The target is a probable molybdenum cofactor guanylyltransferase from Methanomicrobiaceae. Its binding site is a mostly helical surface of aromatic and charged residues, bordered by loops and the start of the chain. The binder is a nanobody. Every structure and outcome here is computed, with nothing measured at the bench.

Target sequence: MKILMRSGIILAGGEARRAGGREKYFFSHCGATFISLLVSTLNEIVDEVIIVVRDTDQCHRFSEIAGVRVVPDRHKGRGPVGGIHAGVCEAEGDFLFAVACDMPCVSGDVIDYLFHAAEGFDAAIPRWENGMTEPLHAVYRRQALVRRFAGTEARSMRDLMSGLSVNYVDCDLLRRFDPELLTFTNINNEEDYIRLRAVYPEE

Starting nanobody: EVQLVESGGGLVQPGGSLTLSCAASGFTFSSYPMAWYRQAPGKKRELVAYISRKGITAYMKSVKGRFTISRDNAKNSVYLQMNSLRAEDTAVYYCAAGKGGRIPSYWGQGTLVTVSS

A model of the two together, with the target as the first chain:
Amino acid sequence: MKILMRSGIILAGGEARRAGGREKYFFSHCGATFISLLVSTLNEIVDEVIIVVRDTDQCHRFSEIAGVRVVPDRHKGRGPVGGIHAGVCEAEGDFLFAVACDMPCVSGDVIDYLFHAAEGFDAAIPRWENGMTEPLHAVYRRQALVRRFAGTEARSMRDLMSGLSVNYVDCDLLRRFDPELLTFTNINNEEDYIRLRAVYPEE
Amino acid sequence: EVQLVESGGGLVQPGGSLTLSCAASGFTFSSYPMAWYRQAPGKKRELVAYISRKGITAYMKSVKGRFTISRDNAKNSVYLQMNSLRAEDTAVYYCAAGKGGRIPSYWGQGTLVTVSS
């Protein structure tokens, strides 16, 4: 009997910027509160949690959070692709859930569904009706990412995804588990989180 | 020891019905999401139907409306009612338990469903 493992990768490194007349992906700087919320949910769903921070100097962050590994993004300047690459290098899971740290309201049921939906594919990635995707709230097969990173350089999440066999999961299906899709909500600070939870209490 | 034992597969004509059952033991069944997968010859395994710990269900598009997943926590069992079967539903069907925290995913041995005239 083979035991399949799950890893969670929290992307907590990088910076928001605009460069060269093109939009760059925003990378949140998250405090211990948001990381703790994410870790609390992920510990119910995965076998290990890895937090990717900006650099080696930040690896001592989150030391009060038990049971996680904190690693640096050694592929700086590559946005979330670099963060995922760093997480892949440390992860032991067969499947990885990658999430941006500014999504503190992730749903365990949505995440568990995505792990199941990834079976038979290289990834399970939520997709909106208009074609937009949530690659920083998605499940990836670790060995598929290892193979992809051994190939041509991926310059964006879209480049990374184009080399994978993807099961695109309709976001409307996920409303069965999370009717308001709070799981995808980007939150900038604790004050906004508190206001959101006043409207949508945890259940 | 964890066990998932599928049953109810067989040969059925197009348009027919089958009920698959999966008996679970060796873990706290009510704490696990459960799923049915299938694998047709030469194809990768794919998720067919999913049921959360609270009974919330989801289905792949091609079976929605024809298949129904259900669970009976008192009998530690999950079921797949398959109606209006088509040739493309021919596959080995697998029962699987999801994860709850530090508990590994488990798979059954599978049961063959053949839809043929």

Numbering runs sequentially along each chain and follows no antibody scheme. All mutations are in the binder, and each design is compared with the template, the best design so far.

## Design 1: Position 59

Q: Binder Y59, in CDR2, only brushes target L173. What does Y to L at position 59 do?

A: It is predicted to be tolerated, and the template stays. Leucine brushes target L173 too, so the position seems peripheral.

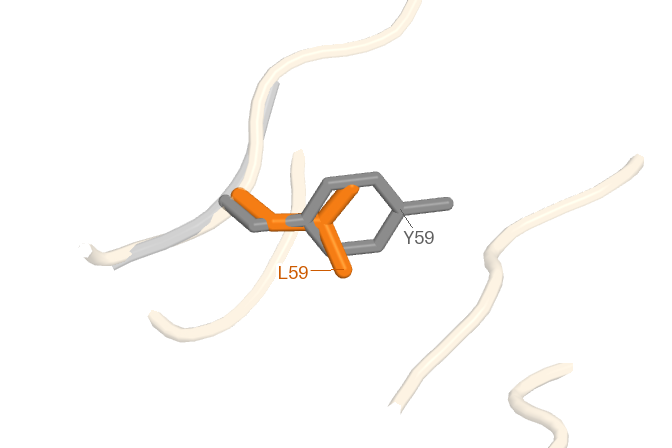
Y to L at position 59, old side chain gray and new orange, with no target residue (blue in other close-ups) near enough to draw. Throughout, dashed lines are the polar contacts of just the one model drawn; a bond that most other predictions lack is treated as absent in the text.

## Design 2: Position 50

Q: In CDR2, Y50 hydrogen-bonds to target D112 and rests against target D112, Y113, H116 and F177. How does Y to L at position 50 fare?

A: The mutation is predicted to be severely damaging, and no reliable pose emerges. Leucine lacks both the hydroxyl and the flat ring that probably suit this acidic, aromatic patch.

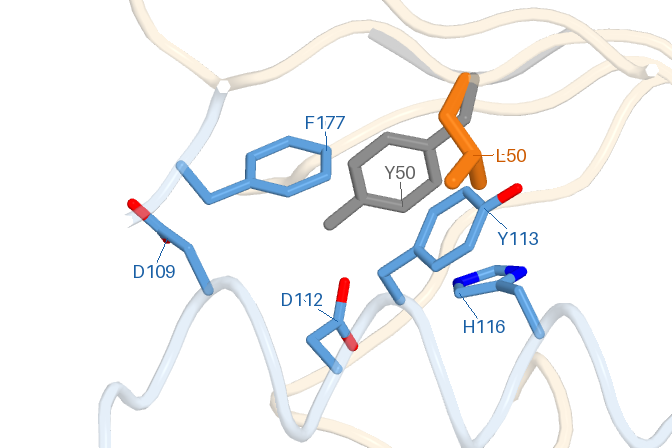
Y to L at position 50, with target D112, Y113, H116 and F177.

## Design 3: Positions 58 and 98

Q: A58 in CDR2 nestles against target Y113, L173 and F177, while G98 in CDR3 grazes target R6, D112 and H116. What about A to R at position 58 with G to D at position 98?

A: Together they are predicted to be highly damaging, leaving the pose uncertain. Arginine may overfill alanine's hydrophobic niche, though either mutation could be responsible.

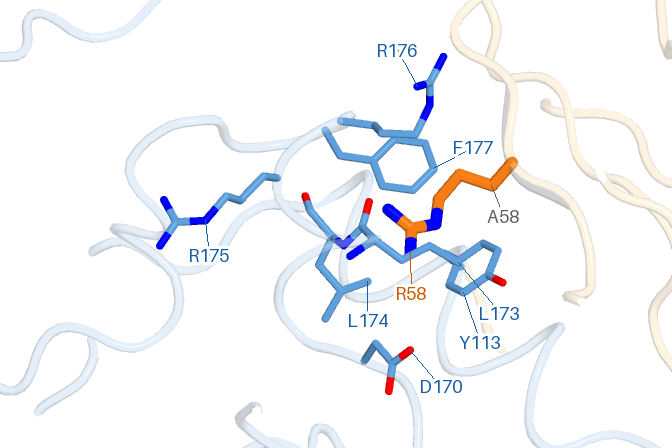
A to R at position 58, with target Y113, L173 and F177.

## Design 4: Positions 56 and 101

Q: I56 in CDR2 leans on target R176 and F177, and G101 in CDR3 skims target D47. What follows from I to P at position 56 plus G to M at position 101?

A: This pair is predicted to be very damaging, with no dependable pose. Proline could distort CDR2, or methionine could crowd CDR3.

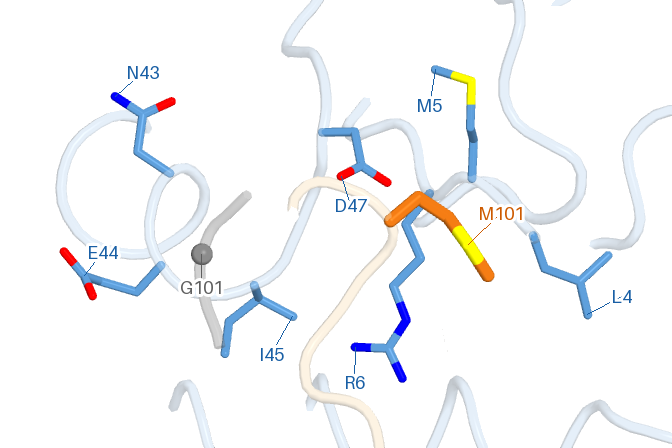
G to M at position 101, with target R6, E44, I45 and D47.

## Design 5: Position 105

Q: S105 in CDR3 just reaches target L4. What does S to W at position 105 change?

A: Tryptophan is predicted to be tolerated, leaving the template in place. Its ring lies against target L4 and H116, but the added contact brings no clear gain.

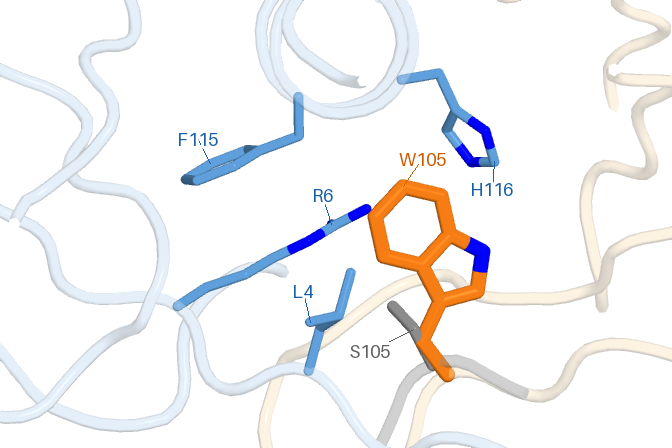
S to W at position 105, with target L4, R6, F115 and H116.

## Design 6: Position 104

Q: P104 in CDR3 sits against target I3. How does P to G at position 104 compare?

A: It is predicted to be tolerated and is not carried forward. Glycine only grazes target L4, suggesting that proline's packing and rigidity are dispensable.

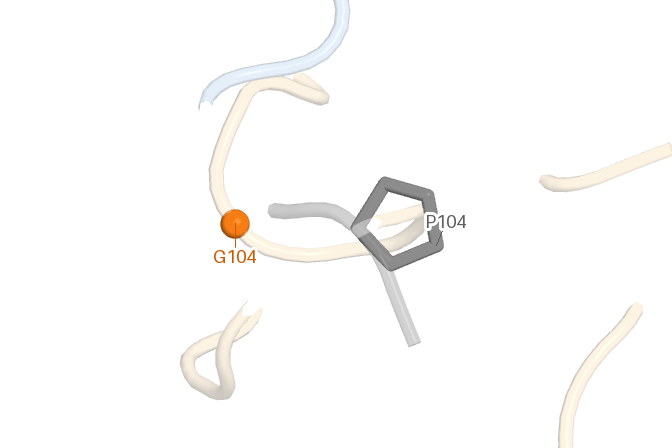
P to G at position 104, with no target residue near enough to draw.

## Design 7: Position 101

Q: Binder G101 lightly touches target D47. What happens with G to L at position 101?

A: Leucine is predicted to be severely damaging, and the binder has no trustworthy placement. CDR3 may need glycine's small size or unusual backbone angles here.

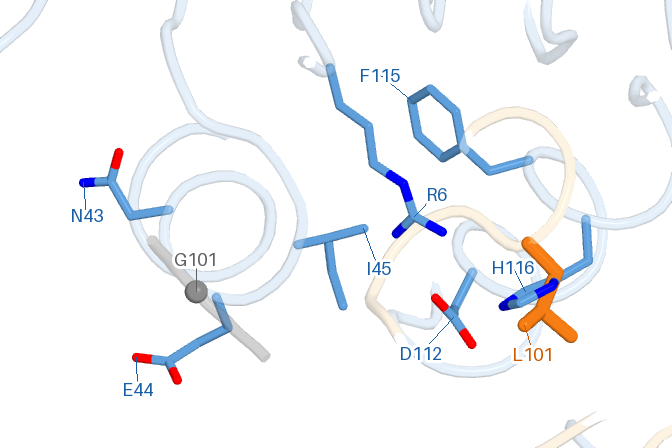
G to L at position 101, with target R6, E44 and I45.

## Design 8: Positions 52 and 56

Q: In CDR2, S52 brushes target F177, and I56 rests on target R176 and F177. What about S to Y at position 52 with I to T at position 56?

A: The combination is predicted to be highly damaging and yields no convincing pose. Added bulk at 52 or lost hydrophobic surface at 56 could explain it.

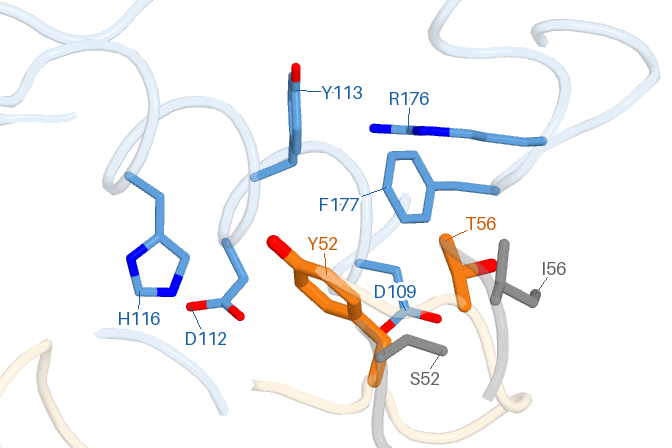
S to Y at position 52 and I to T at position 56, with target Y113, R176 and F177.

## Design 9: Position 102

Q: R102 in CDR3 makes glancing contact with target D47. How does R to L at position 102 fare?

A: It is predicted to be very damaging, leaving no reliable pose. So faint a contact hardly explains this, although positive charge near the aspartate may matter.

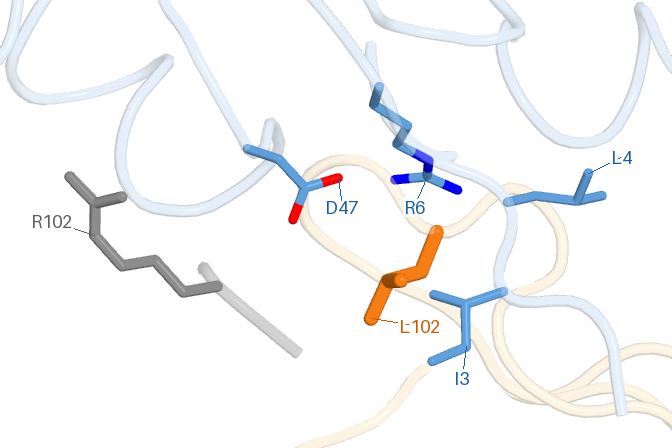
R to L at position 102, with target I3, L4, R6 and D47.

## Design 10: Position 58

Q: Binder A58 tucks against target Y113, L173 and F177. What does A to K at position 58 do?

A: Lysine is predicted to be severely damaging, with the pose unresolved. A long, charged side chain probably fits this niche poorly, consistent with the arginine in design 3.

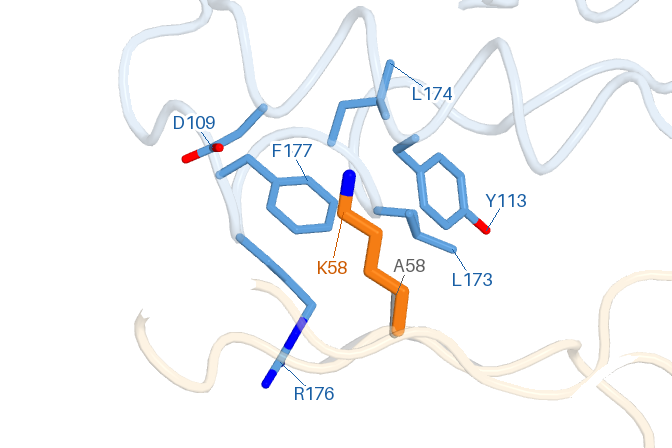
A to K at position 58, with target Y113, L173 and F177.

## Design 11: Position 50

Q: Binder Y50 engages target D112, Y113, H116 and F177. What comes of Y to V at position 50?

A: The swap is predicted to be highly damaging, and no dependable pose results. As with leucine, hydrophobicity alone seems unable to replace tyrosine's ring and hydrogen bond.

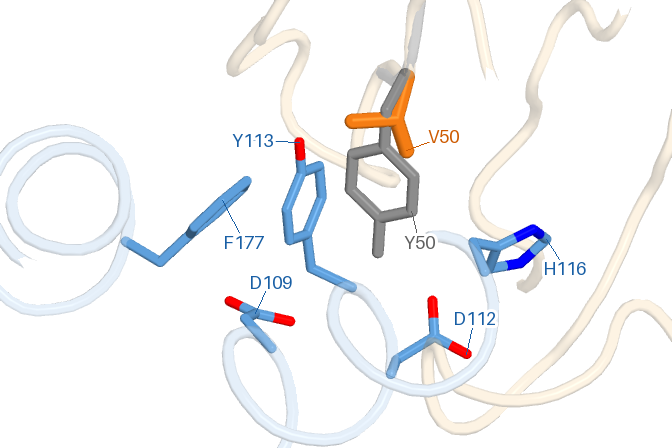
Y to V at position 50, with target D112, Y113, H116 and F177.

## Design 12: Positions 54 and 101

Q: K54 in CDR2 grazes target E203, and binder G101 grazes target D47. What about K to Q at position 54 with G to Y at position 101?

A: These mutations are predicted to be very damaging, leaving the placement unclear. Bulk at 101 is a suspect, given design 7, but the glutamine is not tested separately.

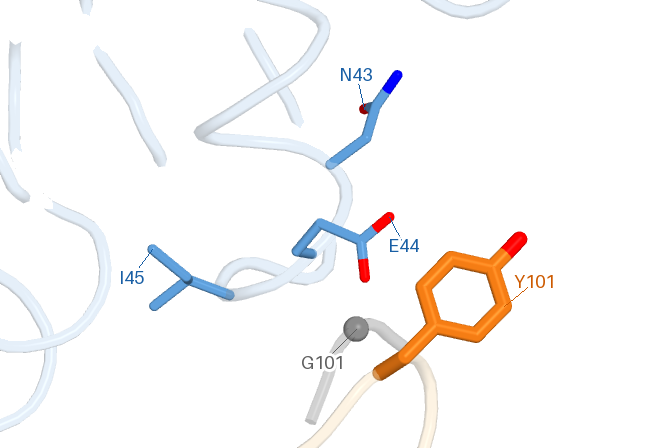
G to Y at position 101, with target N43, E44 and I45.

## Design 13: Position 33

Q: P33 in CDR1 presses against target D112. How does P to S at position 33 fare?

A: Serine is predicted to be advantageous, and this design becomes the template. S33 hydrogen-bonds to target D112 and H116, so a small hydroxyl probably suits these polar neighbors better than proline's ring. Elsewhere, binder K54 gains a salt bridge to target D109, while binder K44 loses its packing against target G120.

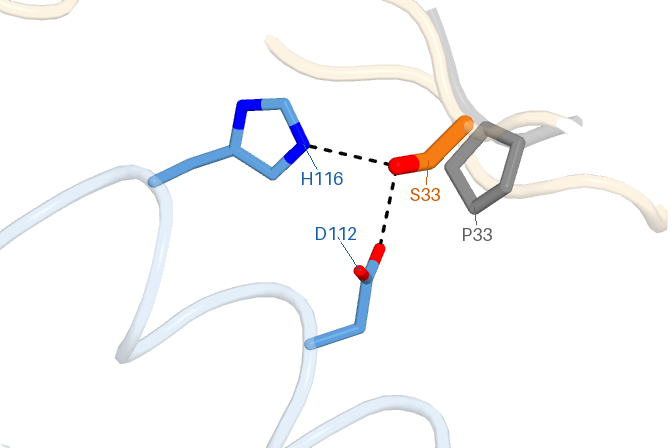
P to S at position 33, with target D112 and H116.

## Design 14: Position 99

Q: In this template, K99 in CDR3 only skims target R6, E44 and I45. What does K to G at position 99 do?

A: It is predicted to be strongly advantageous and joins S33 in the template. The glycine backbone hydrogen-bonds to target D112. Removing a long, positive side chain near target R6 may let the loop settle closer.

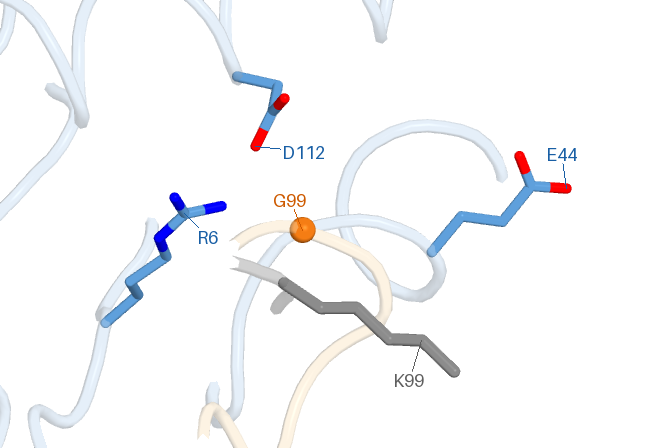
K to G at position 99, with target R6, E44 and D112.

## Design 15: Positions 33 and 57

Q: Binder S33 hydrogen-bonds to target D112 and H116, and the backbone of T57 in CDR2 to target R176. What follows from S to R at position 33 plus T to F at position 57?

A: The pair is predicted to be severely damaging, with no credible pose. Arginine may be too large for serine's spot, though phenylalanine could also contribute.

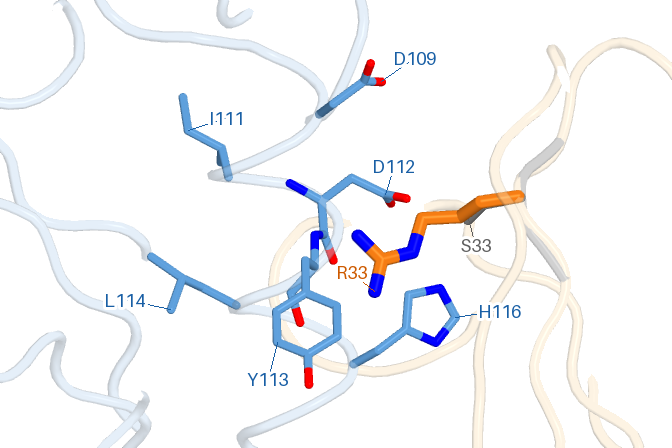
S to R at position 33, with target D109, D112 and H116.

## Design 16: Positions 50 and 104

Q: Binder Y50 contacts target D112, Y113, H116 and F177, while binder P104 now just brushes target M1, K2 and I3. What about Y to S at position 50 with P to I at position 104?

A: This design is predicted to be highly damaging and lacks a reliable pose. Losing tyrosine is the likelier cause, judging from designs 2 and 11, but isoleucine's effect is not isolated.

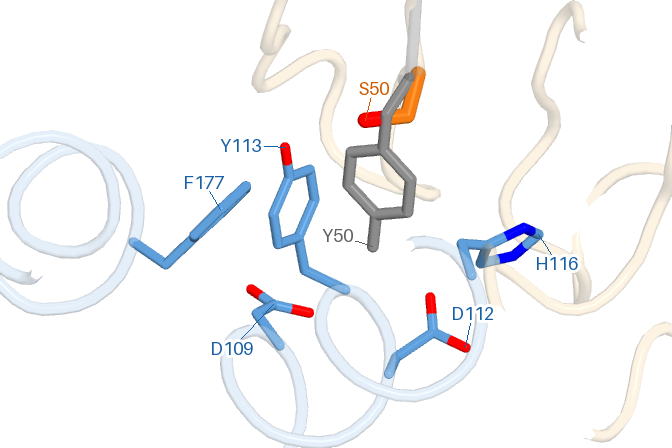
Y to S at position 50, with target D112, Y113, H116 and F177.

## Design 17: Positions 103 and 104

Q: In CDR3, I103 has no lasting target contact, and P104 brushes target M1, K2 and I3. What comes of I to R at position 103 with P to N at position 104?

A: Together they are predicted to be advantageous, and both are kept. R103 hydrogen-bonds to the backbone of target E44, and N104 rests on target I3. New hydrogen bonds also link binder T57 to target R176, the binder G99 backbone to target R6, and the backbones of binder G101 and target I45. Binder A35 loses its packing against target H116. The loop may be reseating, though neither mutation alone can be credited.

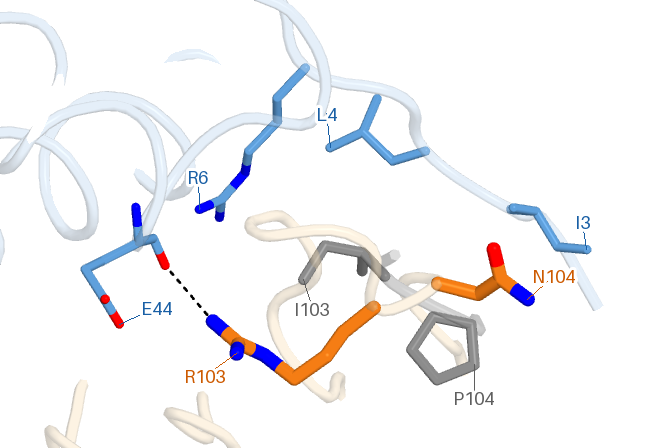
I to R at position 103 and P to N at position 104, with target I3, L4, R6 and E44.

## The resulting nanobody

Design 17 is the best overall, carrying S33, G99, R103 and N104. That combination is predicted to be strongly advantageous over the start.

Final nanobody: EVQLVESGGGLVQPGGSLTLSCAASGFTFSSYSMAWYRQAPGKKRELVAYISRKGITAYMKSVKGRFTISRDNAKNSVYLQMNSLRAEDTAVYYCAAGGGGRRNSYWGQGTLVTVSS

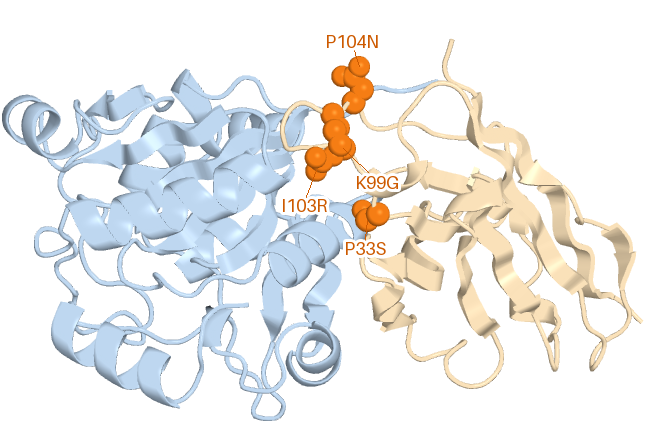
The final complex, target pale blue and binder pale orange, with side chains that differ from the start as orange spheres.

## What this target wants

The predictions favor a close fit around target D112, Y113, H116 and F177. On the binder, that means tyrosine at 50 for packing and hydrogen bonding, a small hydroxyl at 33, compact alanine at 58 and probably hydrophobic isoleucine at 56. Binder framework residues Y37 and L47 also cover target H116, and binder K61 pairs with target D170, though these three are never varied.

In CDR3, the predictions favor glycine at 99 and 101, whose backbones hydrogen-bond to target R6 and target I45 through D47, respectively. They also favor keeping binder R102 and pairing R103 with N104. Binder positions 59, 104 and 105 show some latitude.

The mutations to avoid, by these predictions, are smaller nonaromatic residues at 50, long charged ones at 58, bulk at 101 and leucine at 102. As those last two positions show, a residue with little apparent contact is not necessarily free to change.